A binder at this site on the putative ribosomal N-acetyltransferase YdaF had to accommodate mixed chemistry. Aromatic side chains on the target's helices and neighbouring strands lay among acids, lysines and polar loops, so covering the hydrophobic surface also meant coming close to charges and hydrogen-bonding groups.

Target sequence: MTIKIDSNIELRLLKLSDSADIFNTINNQREYLGKWLPFVSFTQEIKDTEKFVNSIINAPQEKLEHTFTIRKQNQFIGLIGLKNTNKTTKITEIGYWLSEKFQKQGIMSKSVEKLCNFAFEEQGFYKIEIKCAVKNRASSNIPKKLGFELERIEHNGELLSGNIYTDLEVYSKLKSDF

Starting binder, a helical minibinder of 72 residues: MDEEELERITEALQEAYLALRRAYKNGEITKEQAKRNAEELHEIAKEVEERYGINLKYLLFFLDMFIEDLSQ

Predicted complex (target, then binder):
């Protein structure tokens, strides 16, 4: 399954064979990615990434959620996906990360926008949330640019590397506001 | 809740996991010792989650996978 972003960039449904690309990206960029992504400090070997990928692709049917690799001309550059889905309320969350050298090129904004359309129009979700650490401005600029509203703050919402808690800004967008 | 105490507790749990994993990988402890200690750490982590109302999902995920490997 593939979602086209533009002529050079696409989202491809996650598979186990993606584990090496994911691990190598994490391993080569630990300081950059680890600042906001708590799983980086636990990702010591490729087996750790394989376990993570398997937990997603082999999840029980009621917990299956779409996770995609972001590919620029076949090169792995990041992940984006739906998570924390509530199938009764039709609310889902978008999570994402991008390799450092591909930042500030509009790639993540376009990817999130396309995934929003997929979530609203194809998956039938009513509401999308994006949660950003309060000091992670690069992350929060995405929902701001796409017209999400800051709905609430979750106090100590995530445990970061270094075992320091951060508040989370929760941005949301309703299907009715498209 | 005391945020400094919680940060010390969560740091200690993560360091205990990483140290346990290194000790087993380096042959410093047996498979049985590693499994027993990993199961104890998992129980402590669950108790910390309940006591403080926090989420230790990454620690628990990797502990579960480590215990599973040690059960082979």
């Amino acid at each position: 399954m593939t979602i086209k972003i533009d002529s050079n960039i696409e989202l491809r449904l996650l598979k186990l064979s993606d584990s090496a690309d994911i691990f190598n990206t994490i391993n080569n960029q630990r300081e950059y990615l680890g600042k906001w992504l708590p799983f980086v400090s636990f990702t010591q070997e490729i087996k750790d990434t394989e376990k993570f990928v398997n937990s997603i692709i082999n999840a029980p049917q009621e917990k299956l959620e779409h996770t995609f690799t972001i590919r620029k001309q076949n090169q792995f550059i990041g992940l984006i996906g739906l998570k924390n889905t509530n199938k009764t309320t039709k609310i889902t969350e978008i999570g994402y990360w991008l390799s450092e050298k591909f930042q500030k090129q509009g790639i993540m904004s376009k990817s999130v926008e396309k995934l929003c359309n997929f979530a609203f129009e194809e998956q039938g979700f009513y509401k999308i949330e994006i949660k950003c650490a309060v000091k992670n401005r690069a992350s929060s600029n995405i929902p701001k640019k796409l017209g999400f509203e800051l709905e609430r703050i979750e106090h100590n919402g995530e445990l970061l590397s270094g075992n320091i808690y951060t508040d989370l800004e929760v941005y949301s967008k309703l299907k009715s506001d498209f | 809740m005391d945020e400094e105490e919680l940060e010390r507790i969560t740091e200690a749990l993560q360091e205990a996991y990483l140290a346990l994993r290194r000790a087993y990988k380096n042959g410093e402890i047996t498979k049985e010792q590693a499994k027993r200690n990993a199961e104890e750490l998992h129980e402590i982590a669950k108790e910390v989650e309940e006591r403080y109302g926090i989420n230790l999902k990454y620690l628990l995920f990797f502990l579960d996978m480590f215990i599973e490997d040690l059960s082979q």

All structures and outcomes described here were computed, and none was tested experimentally. Each variant was made from the current lead, initially the starting design, and compared with it.

## Variant 1: R21K and F62W

Binder Arg21, in helix 1, lay against target Gln44 and formed salt bridges with Glu45 and Asp48. Binder Phe62, in helix 3, rested on target Phe42. The predicted effect of swapping both was reduced binding, and the starting design was retained.

Lys21 kept only the bridge to target Asp48, while Trp62 reached target Phe42, Asp48 and Phe52. Lysine may have spanned the acids less well than arginine's broad guanidinium group, or the indole may have been too bulky. The paired swaps could not be separated.

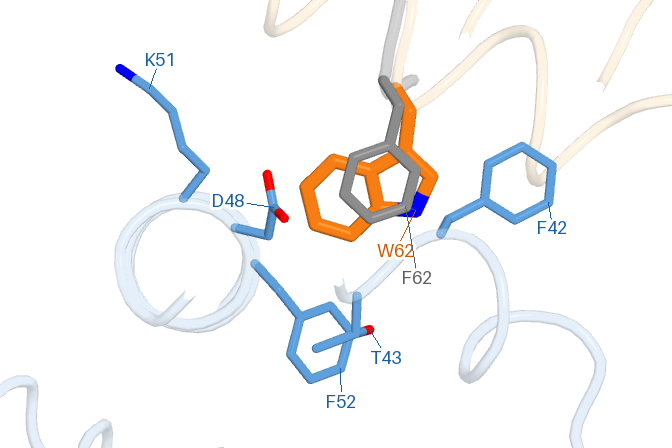
F62W is shown with target Phe42, Thr43, Asp48, Lys51 and Phe52, with the old side chain in gray, the new one in orange and target residues in blue. In every panel, a dashed line is a polar contact in that particular model; some don't hold up in repeat predictions, and the text doesn't count them.

## Variant 2: T10N and Y17V

In helix 1 of the binder, Thr10 touched target Leu159 and Asn163, and Tyr17 lay on target Phe42. The computed verdict was weaker binding, so neither swap was kept.

Asn10 contacted only target Leu159, and Val17 scarcely reached Phe42. Losing the aromatic cover on Phe42 was a plausible cost, though the more polar Asn10 could also have contributed.

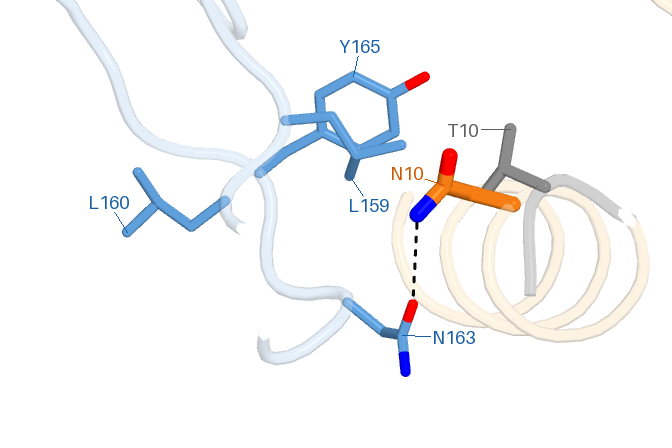
T10N is shown with target Leu159, Leu160, Asn163 and Tyr165.

## Variant 3: E3L

Binder Glu3, near the start of helix 1, only grazed target Asn156. Against the target, the E3L variant was predicted to perform better than the current lead, and it took over that role.

Leu3 packed against target Asn156 and Tyr165. One helical turn along, binder Glu7 gained contact with Tyr165 and a hydrogen bond to its backbone. A nonpolar side chain probably suited the tyrosine ring better than a carboxylate, which is costly to remove from water, and may have helped seat this end of the helix.

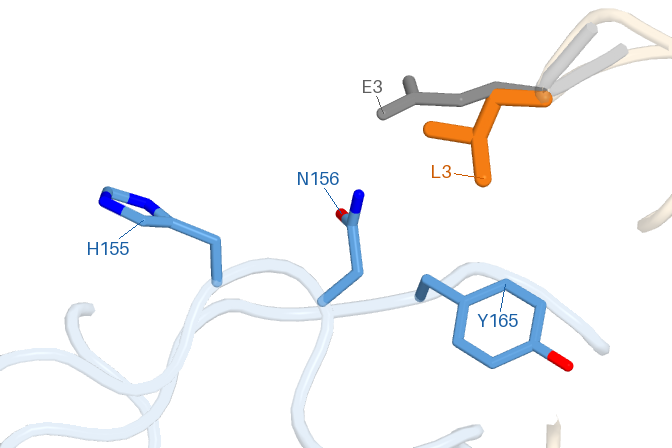
E3L is shown with target His155, Asn156 and Tyr165.

## Variant 4: L18F

Binder Leu18, in helix 1, made only marginal contact with target Ser41. The L18F variant was predicted to bind more tightly than the current lead and was carried forward.

Phe18 lay against target Phe42 and Gln44. Binder Thr10 also gained contact with target Tyr165, while binder Gln14 lost its hydrogen bond to target Ser41. The larger ring apparently covered surface beyond leucine's reach, outweighing the lost bond.

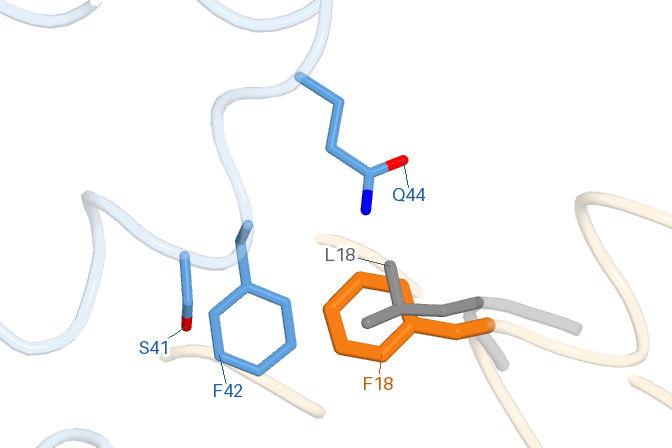
L18F is shown with target Ser41, Phe42 and Gln44.

## Variant 5: V48Y and N55P

Neither binder Val48, in helix 2, nor Asn55, in the following loop, touched the target consistently. With both swapped, the modelled interaction was preserved, and the current lead stayed in place.

Tyr48 remained off the interface, whereas Pro55 met target Gly157, Glu158 and Tyr165. The contacts did not explain why this added packing brought no net gain.

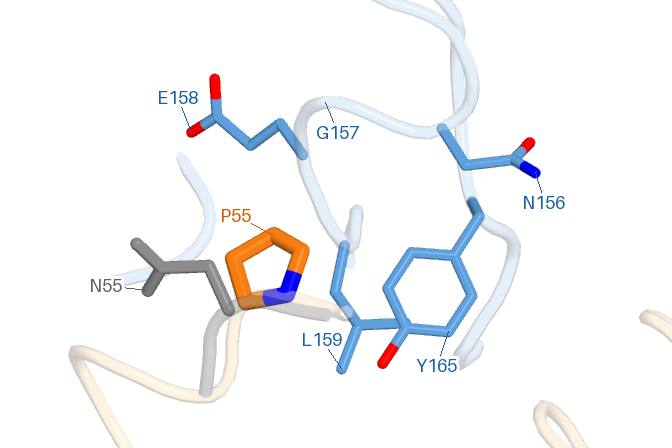
N55P is shown with target Asn156, Gly157, Glu158, Leu159 and Tyr165.

## Variant 6: Y58E

Binder Tyr58, in helix 3, sat against target Pro38, Phe39 and Phe42. In predicted binding, the advantage went to the current lead over Y58E, which was dropped.

Glu58 touched the same residues, and binder Phe62 gained target Phe39 while losing a contact with Asp48. The likely problem was chemical: a carboxylate had replaced an aromatic ring in a hydrophobic patch that offered no compensating charge.

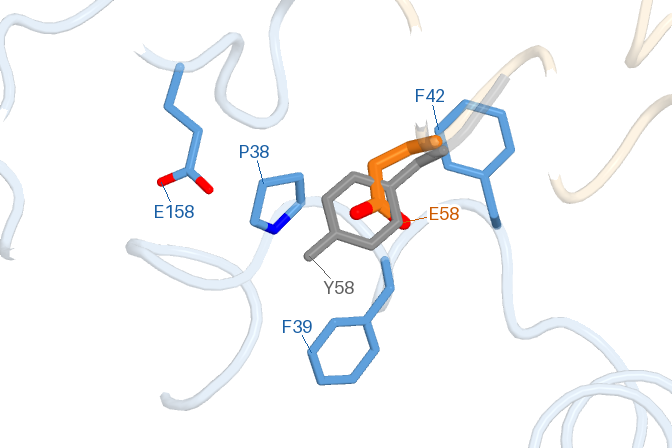
Y58E is shown with target Pro38, Phe39, Phe42 and Glu158.

## Variant 7: E11L

Binder Glu11, in helix 1, leaned on target Asn163. The E11L swap was predicted to make essentially no difference to binding and was not adopted.

Leu11 kept that contact, and binder Thr10 gained a hydrogen bond to the same asparagine. The glutamate's charge seemed dispensable, but a polar partner probably offered leucine little hydrophobic surface to bury.

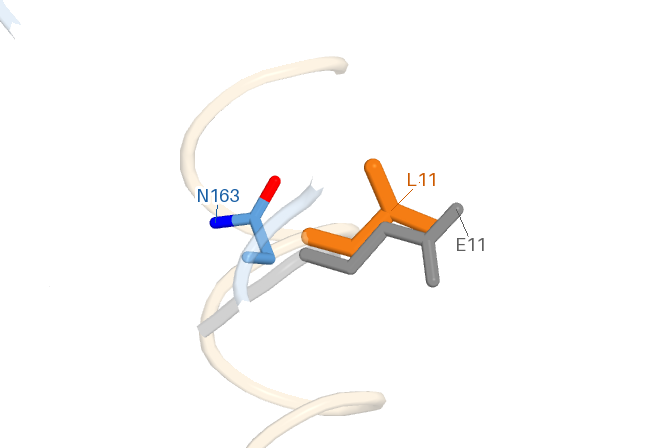
E11L is shown with target Asn163.

## Variant 8: Q14I and I54L

Binder Gln14, in helix 1, contacted target Phe42, and binder Ile54, in the loop before helix 3, contacted target Tyr165. The computed verdict on the pair was improved binding, and both swaps entered the current lead.

Ile14 and Leu54 kept those partners. Elsewhere in the binder, Leu3 regained packing on target Asn156, Thr10 hydrogen-bonded to target Tyr165, and Asn55 bonded to the backbone of target Gly157, although Leu6 left Tyr165. Isoleucine may have suited Phe42 better than an amide that no longer bonded to Ser41, and leucine's different branching may have resettled the loop. Neither swap was tried alone.

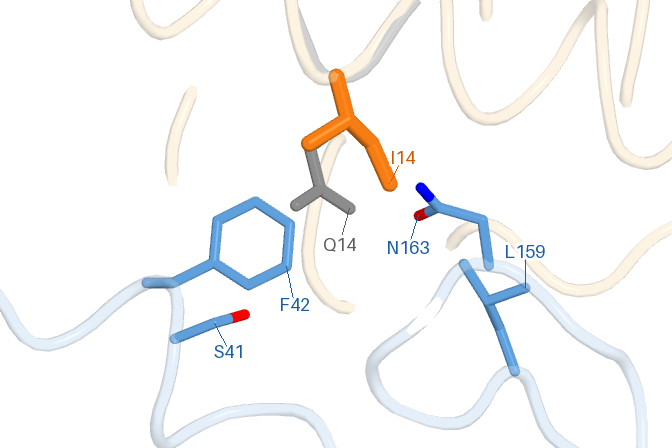
Q14I is shown with target Ser41, Phe42, Leu159 and Asn163.

## Variant 9: E7R

Binder Glu7, in helix 1, packed against target Ile164 and Tyr165 and hydrogen-bonded to the latter's backbone. The E7R variant was predicted to perform worse than the current lead and was discarded.

Arg7 merely skimmed the target from Gly162 to Tyr165. Binder Leu3 lost its hold on target Asn156 and Tyr165, and the backbone bond from binder Asn55 to Tyr165 disappeared. Glutamate can accept a hydrogen bond from a backbone NH, whereas arginine's side chain cannot, so the swap probably removed an anchor that supported neighbouring contacts.

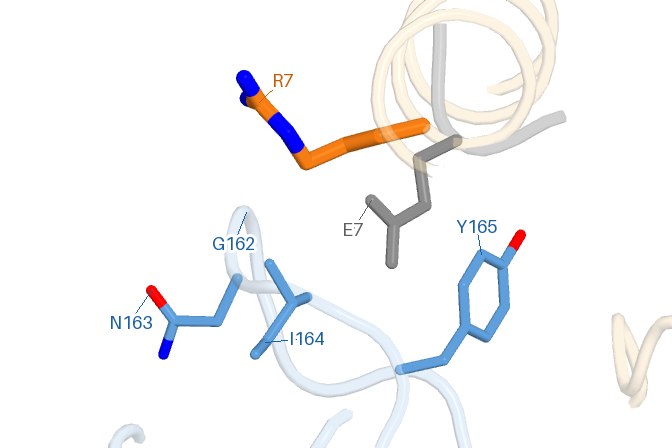
E7R is shown with target Gly162, Asn163, Ile164 and Tyr165.

## Variant 10: N55S and F62L

Binder Asn55 hydrogen-bonded to the backbone of target Gly157 and, through its own backbone, to target Tyr165. Binder Phe62 lay against target Phe42 and Asp48. This variant was predicted to bind far less tightly than the current lead, which was retained.

Ser55 kept only the bond to Tyr165, and Leu62 touched only Phe42. Binder Tyr17 and Leu59 both lost target Phe42, and binder Thr10 lost its bond to target Tyr165. Shrinking both side chains seemed to loosen both aromatic patches, but the share due to each swap was unknown.

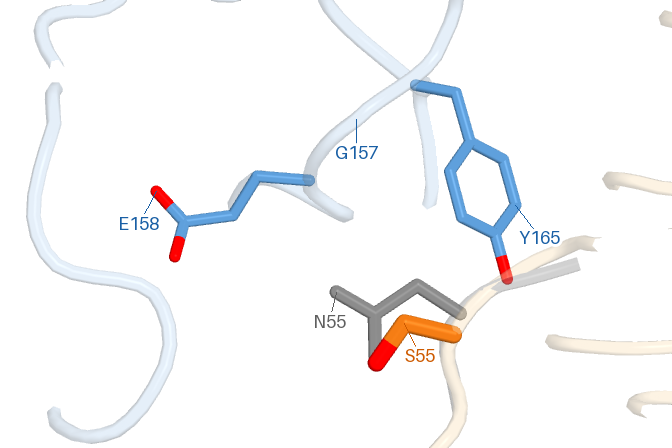
N55S is shown with target Gly157, Glu158 and Tyr165.

## Variant 11: D69E

Binder Asp69, late in helix 3, formed a salt bridge with target Lys51. In the D69E variant, the predicted strength of the interaction was maintained, and the swap was not taken up.

The longer Glu69 bridged to target Lys47 as well as Lys51. Surface ion pairs compete with water and restrict flexible side chains, which may explain why the added partner brought no benefit.

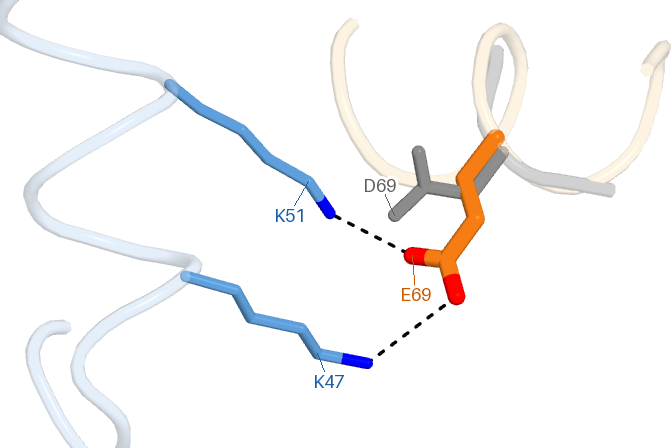
D69E is shown with target Lys47 and Lys51.

## Variant 12: L3M and I14Y

In helix 1, binder Leu3 touched target Asn156 and Tyr165, and binder Ile14 touched target Phe42. Predicted binding favored the current lead over this variant by a wide margin, and both swaps were dropped.

Met3 kept leucine's partners and Tyr14 added target Leu159, but binder Asn55 lost its backbone bond to target Tyr165. The tyrosine may have crowded the interface, or flexible methionine may have packed less firmly. The contacts alone did not account for so large a loss.

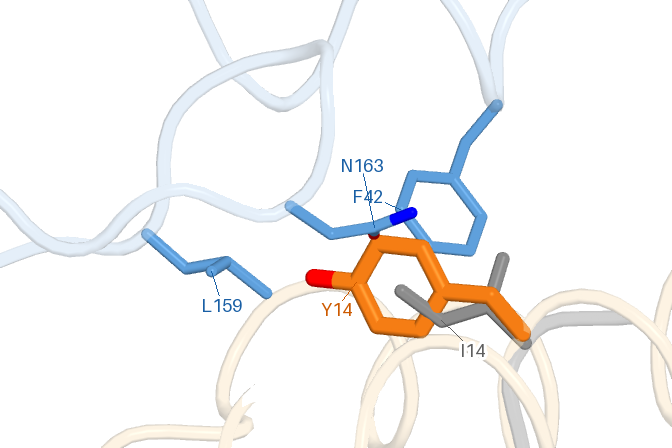
I14Y is shown with target Phe42, Leu159 and Asn163.

## Variant 13: E11S

Binder Glu11 still rested on target Asn163. The prediction for E11S was no appreciable change in binding, and glutamate was kept.

Ser11 maintained the contact and added a hydrogen bond to the asparagine, perhaps only replacing one made with water. With acidic, hydrophobic and small polar residues all faring alike, this position appeared tolerant.

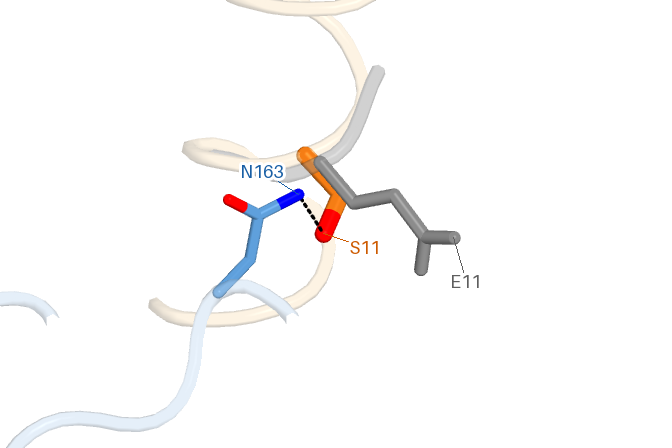
E11S is shown with target Asn163.

## Variant 14: D2S and N55P

Binder Asp2, at the N terminus, had no stable contact with the target. Binder Asn55 held its hydrogen bonds to target Gly157 and Tyr165. The computed verdict was stronger binding, and this variant became the current lead.

Ser2 stayed clear of the target. Pro55 packed against target Gly157 and Tyr165 and kept the backbone bond to Tyr165. Binder Leu54 gained target Asn156, while binder Thr10 lost its contact with target Leu159 and its bond to Tyr165.

Proline may have stiffened the loop in a suitable shape. However, N55P had brought no gain alongside V48Y in variant 5, so any benefit may have depended on its surroundings, such as Leu54. An indirect effect of D2S was also possible.

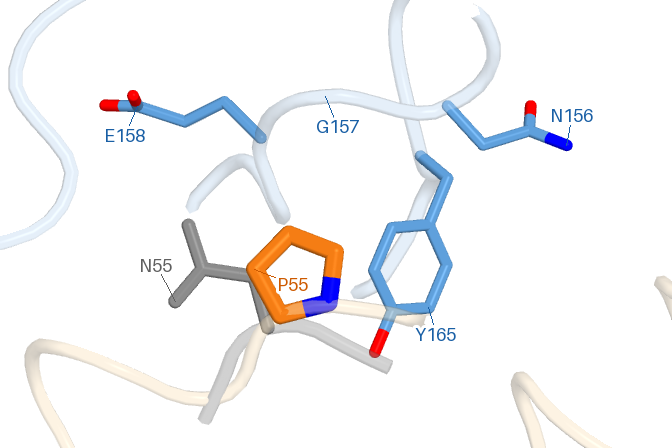
N55P is shown with target Asn156, Gly157, Glu158 and Tyr165.

## Variant 15: F18L

Binder Phe18 covered target Phe42 and Gln44. The F18L variant, which restored the starting residue, was predicted to perform worse than the current lead, so phenylalanine stayed.

Leu18 lost Phe42 and only brushed Gln44. Together with variant 4, this supported the inference that the ring's reach and flat surface mattered here.

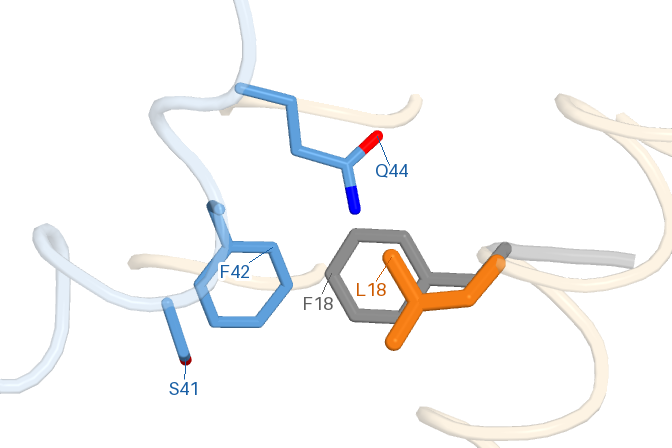
F18L is shown with target Ser41, Phe42 and Gln44.

## Variant 16: V48Y

Binder Val48, in helix 2, made no lasting contact with the target. The V48Y variant was predicted to bind about as tightly as the current lead and was set aside.

Tyr48 was likewise out of contact, which probably explained the tie. Binder Thr10 recovered target Leu159 and its hydrogen bond to Tyr165, while binder Leu3 slipped off Tyr165, with no evident net effect.

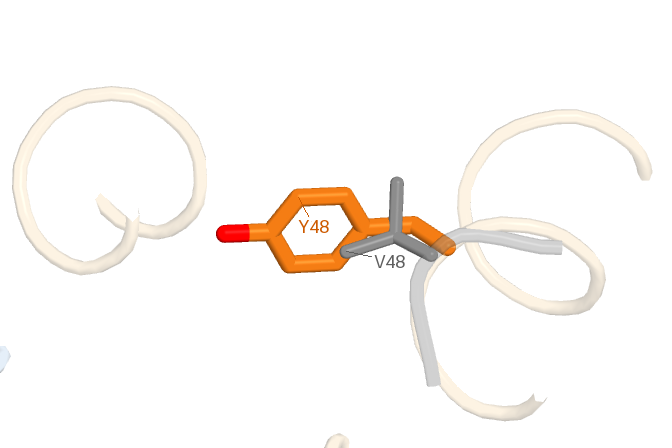
V48Y is shown with no target residue close enough to be drawn.

## Variant 17: F61I

Binder Phe61, in helix 3, lay against target Phe52 and Ser55. In the F61I variant, the modelled interaction held at about the same strength, and the current lead was unchanged.

Ile61 kept only target Phe52, which binder Met65 now also touched. Binder Lys57 lost a salt bridge to target Glu158. Isoleucine and methionine together may have covered Phe52 well enough to replace the ring.

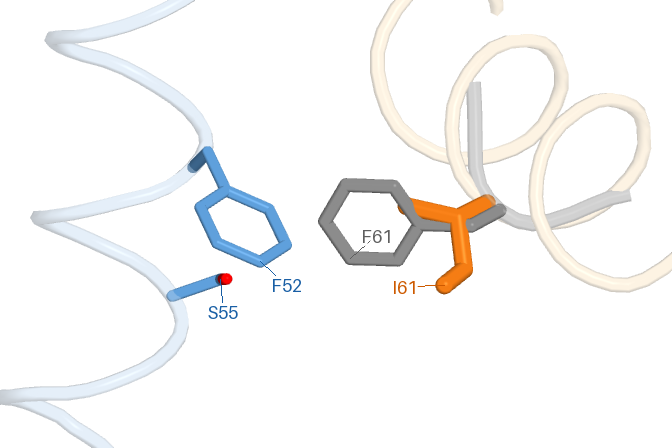
F61I is shown with target Phe52 and Ser55.

## Final design and site preferences

The best design overall was variant 14, carrying D2S, E3L, Q14I, L18F, I54L and N55P. It was predicted to bind far better than the starting design, with a confidently modelled interface.

Final sequence: MSLEELERITEALIEAYFALRRAYKNGEITKEQAKRNAEELHEIAKEVEERYGLPLKYLLFFLDMFIEDLSQ

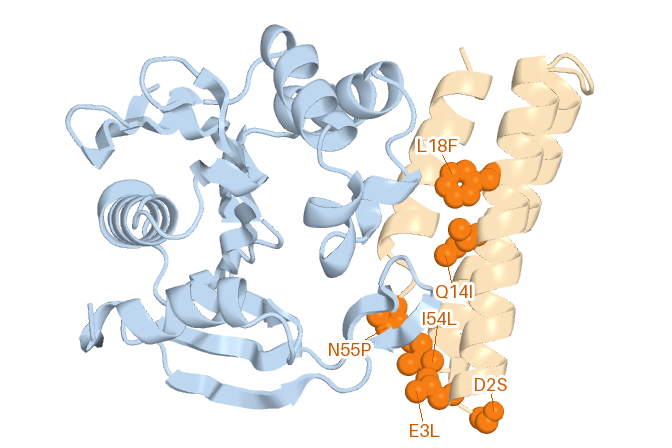
The whole final complex is shown with the target in pale blue, the binder in pale orange and the side chains that differ from the start as orange spheres.

The predictions favored hydrophobic cover around two target aromatics. Target Phe42 was surrounded by binder Ile14, Tyr17, Phe18, Tyr58, Leu59 and Phe62. Single swaps supported aromatic rings at binder positions 18 and 58, while the case for Ile14, Tyr17 and Phe62 rested on paired swaps. At target Tyr165, the predictions favored leucine at binder position 3 and a hydrogen-bond acceptor, glutamate, at position 7. Binder Leu54 and Pro55 completed this patch, though neither was tested alone.

At the edges, binder Arg21, Lys25 and Asp69 paired with target Asp48, Glu45 and Lys51, respectively, and a further salt bridge from position 69 gave no predicted gain. Binder positions 11 and 48 tolerated the changes tried, and position 61 accepted an aliphatic residue.

The predictions argued against an acid at binder position 58, arginine at 7 and leucine at 18. They also disfavored the pairs R21K with F62W and T10N with Y17V and, most strongly, N55S with F62L and L3M with I14Y. Overall, they favored well-fitted nonpolar side chains on the target's rings, with the hydrogen bonds to Tyr165 from binder positions 7 and 55 kept intact.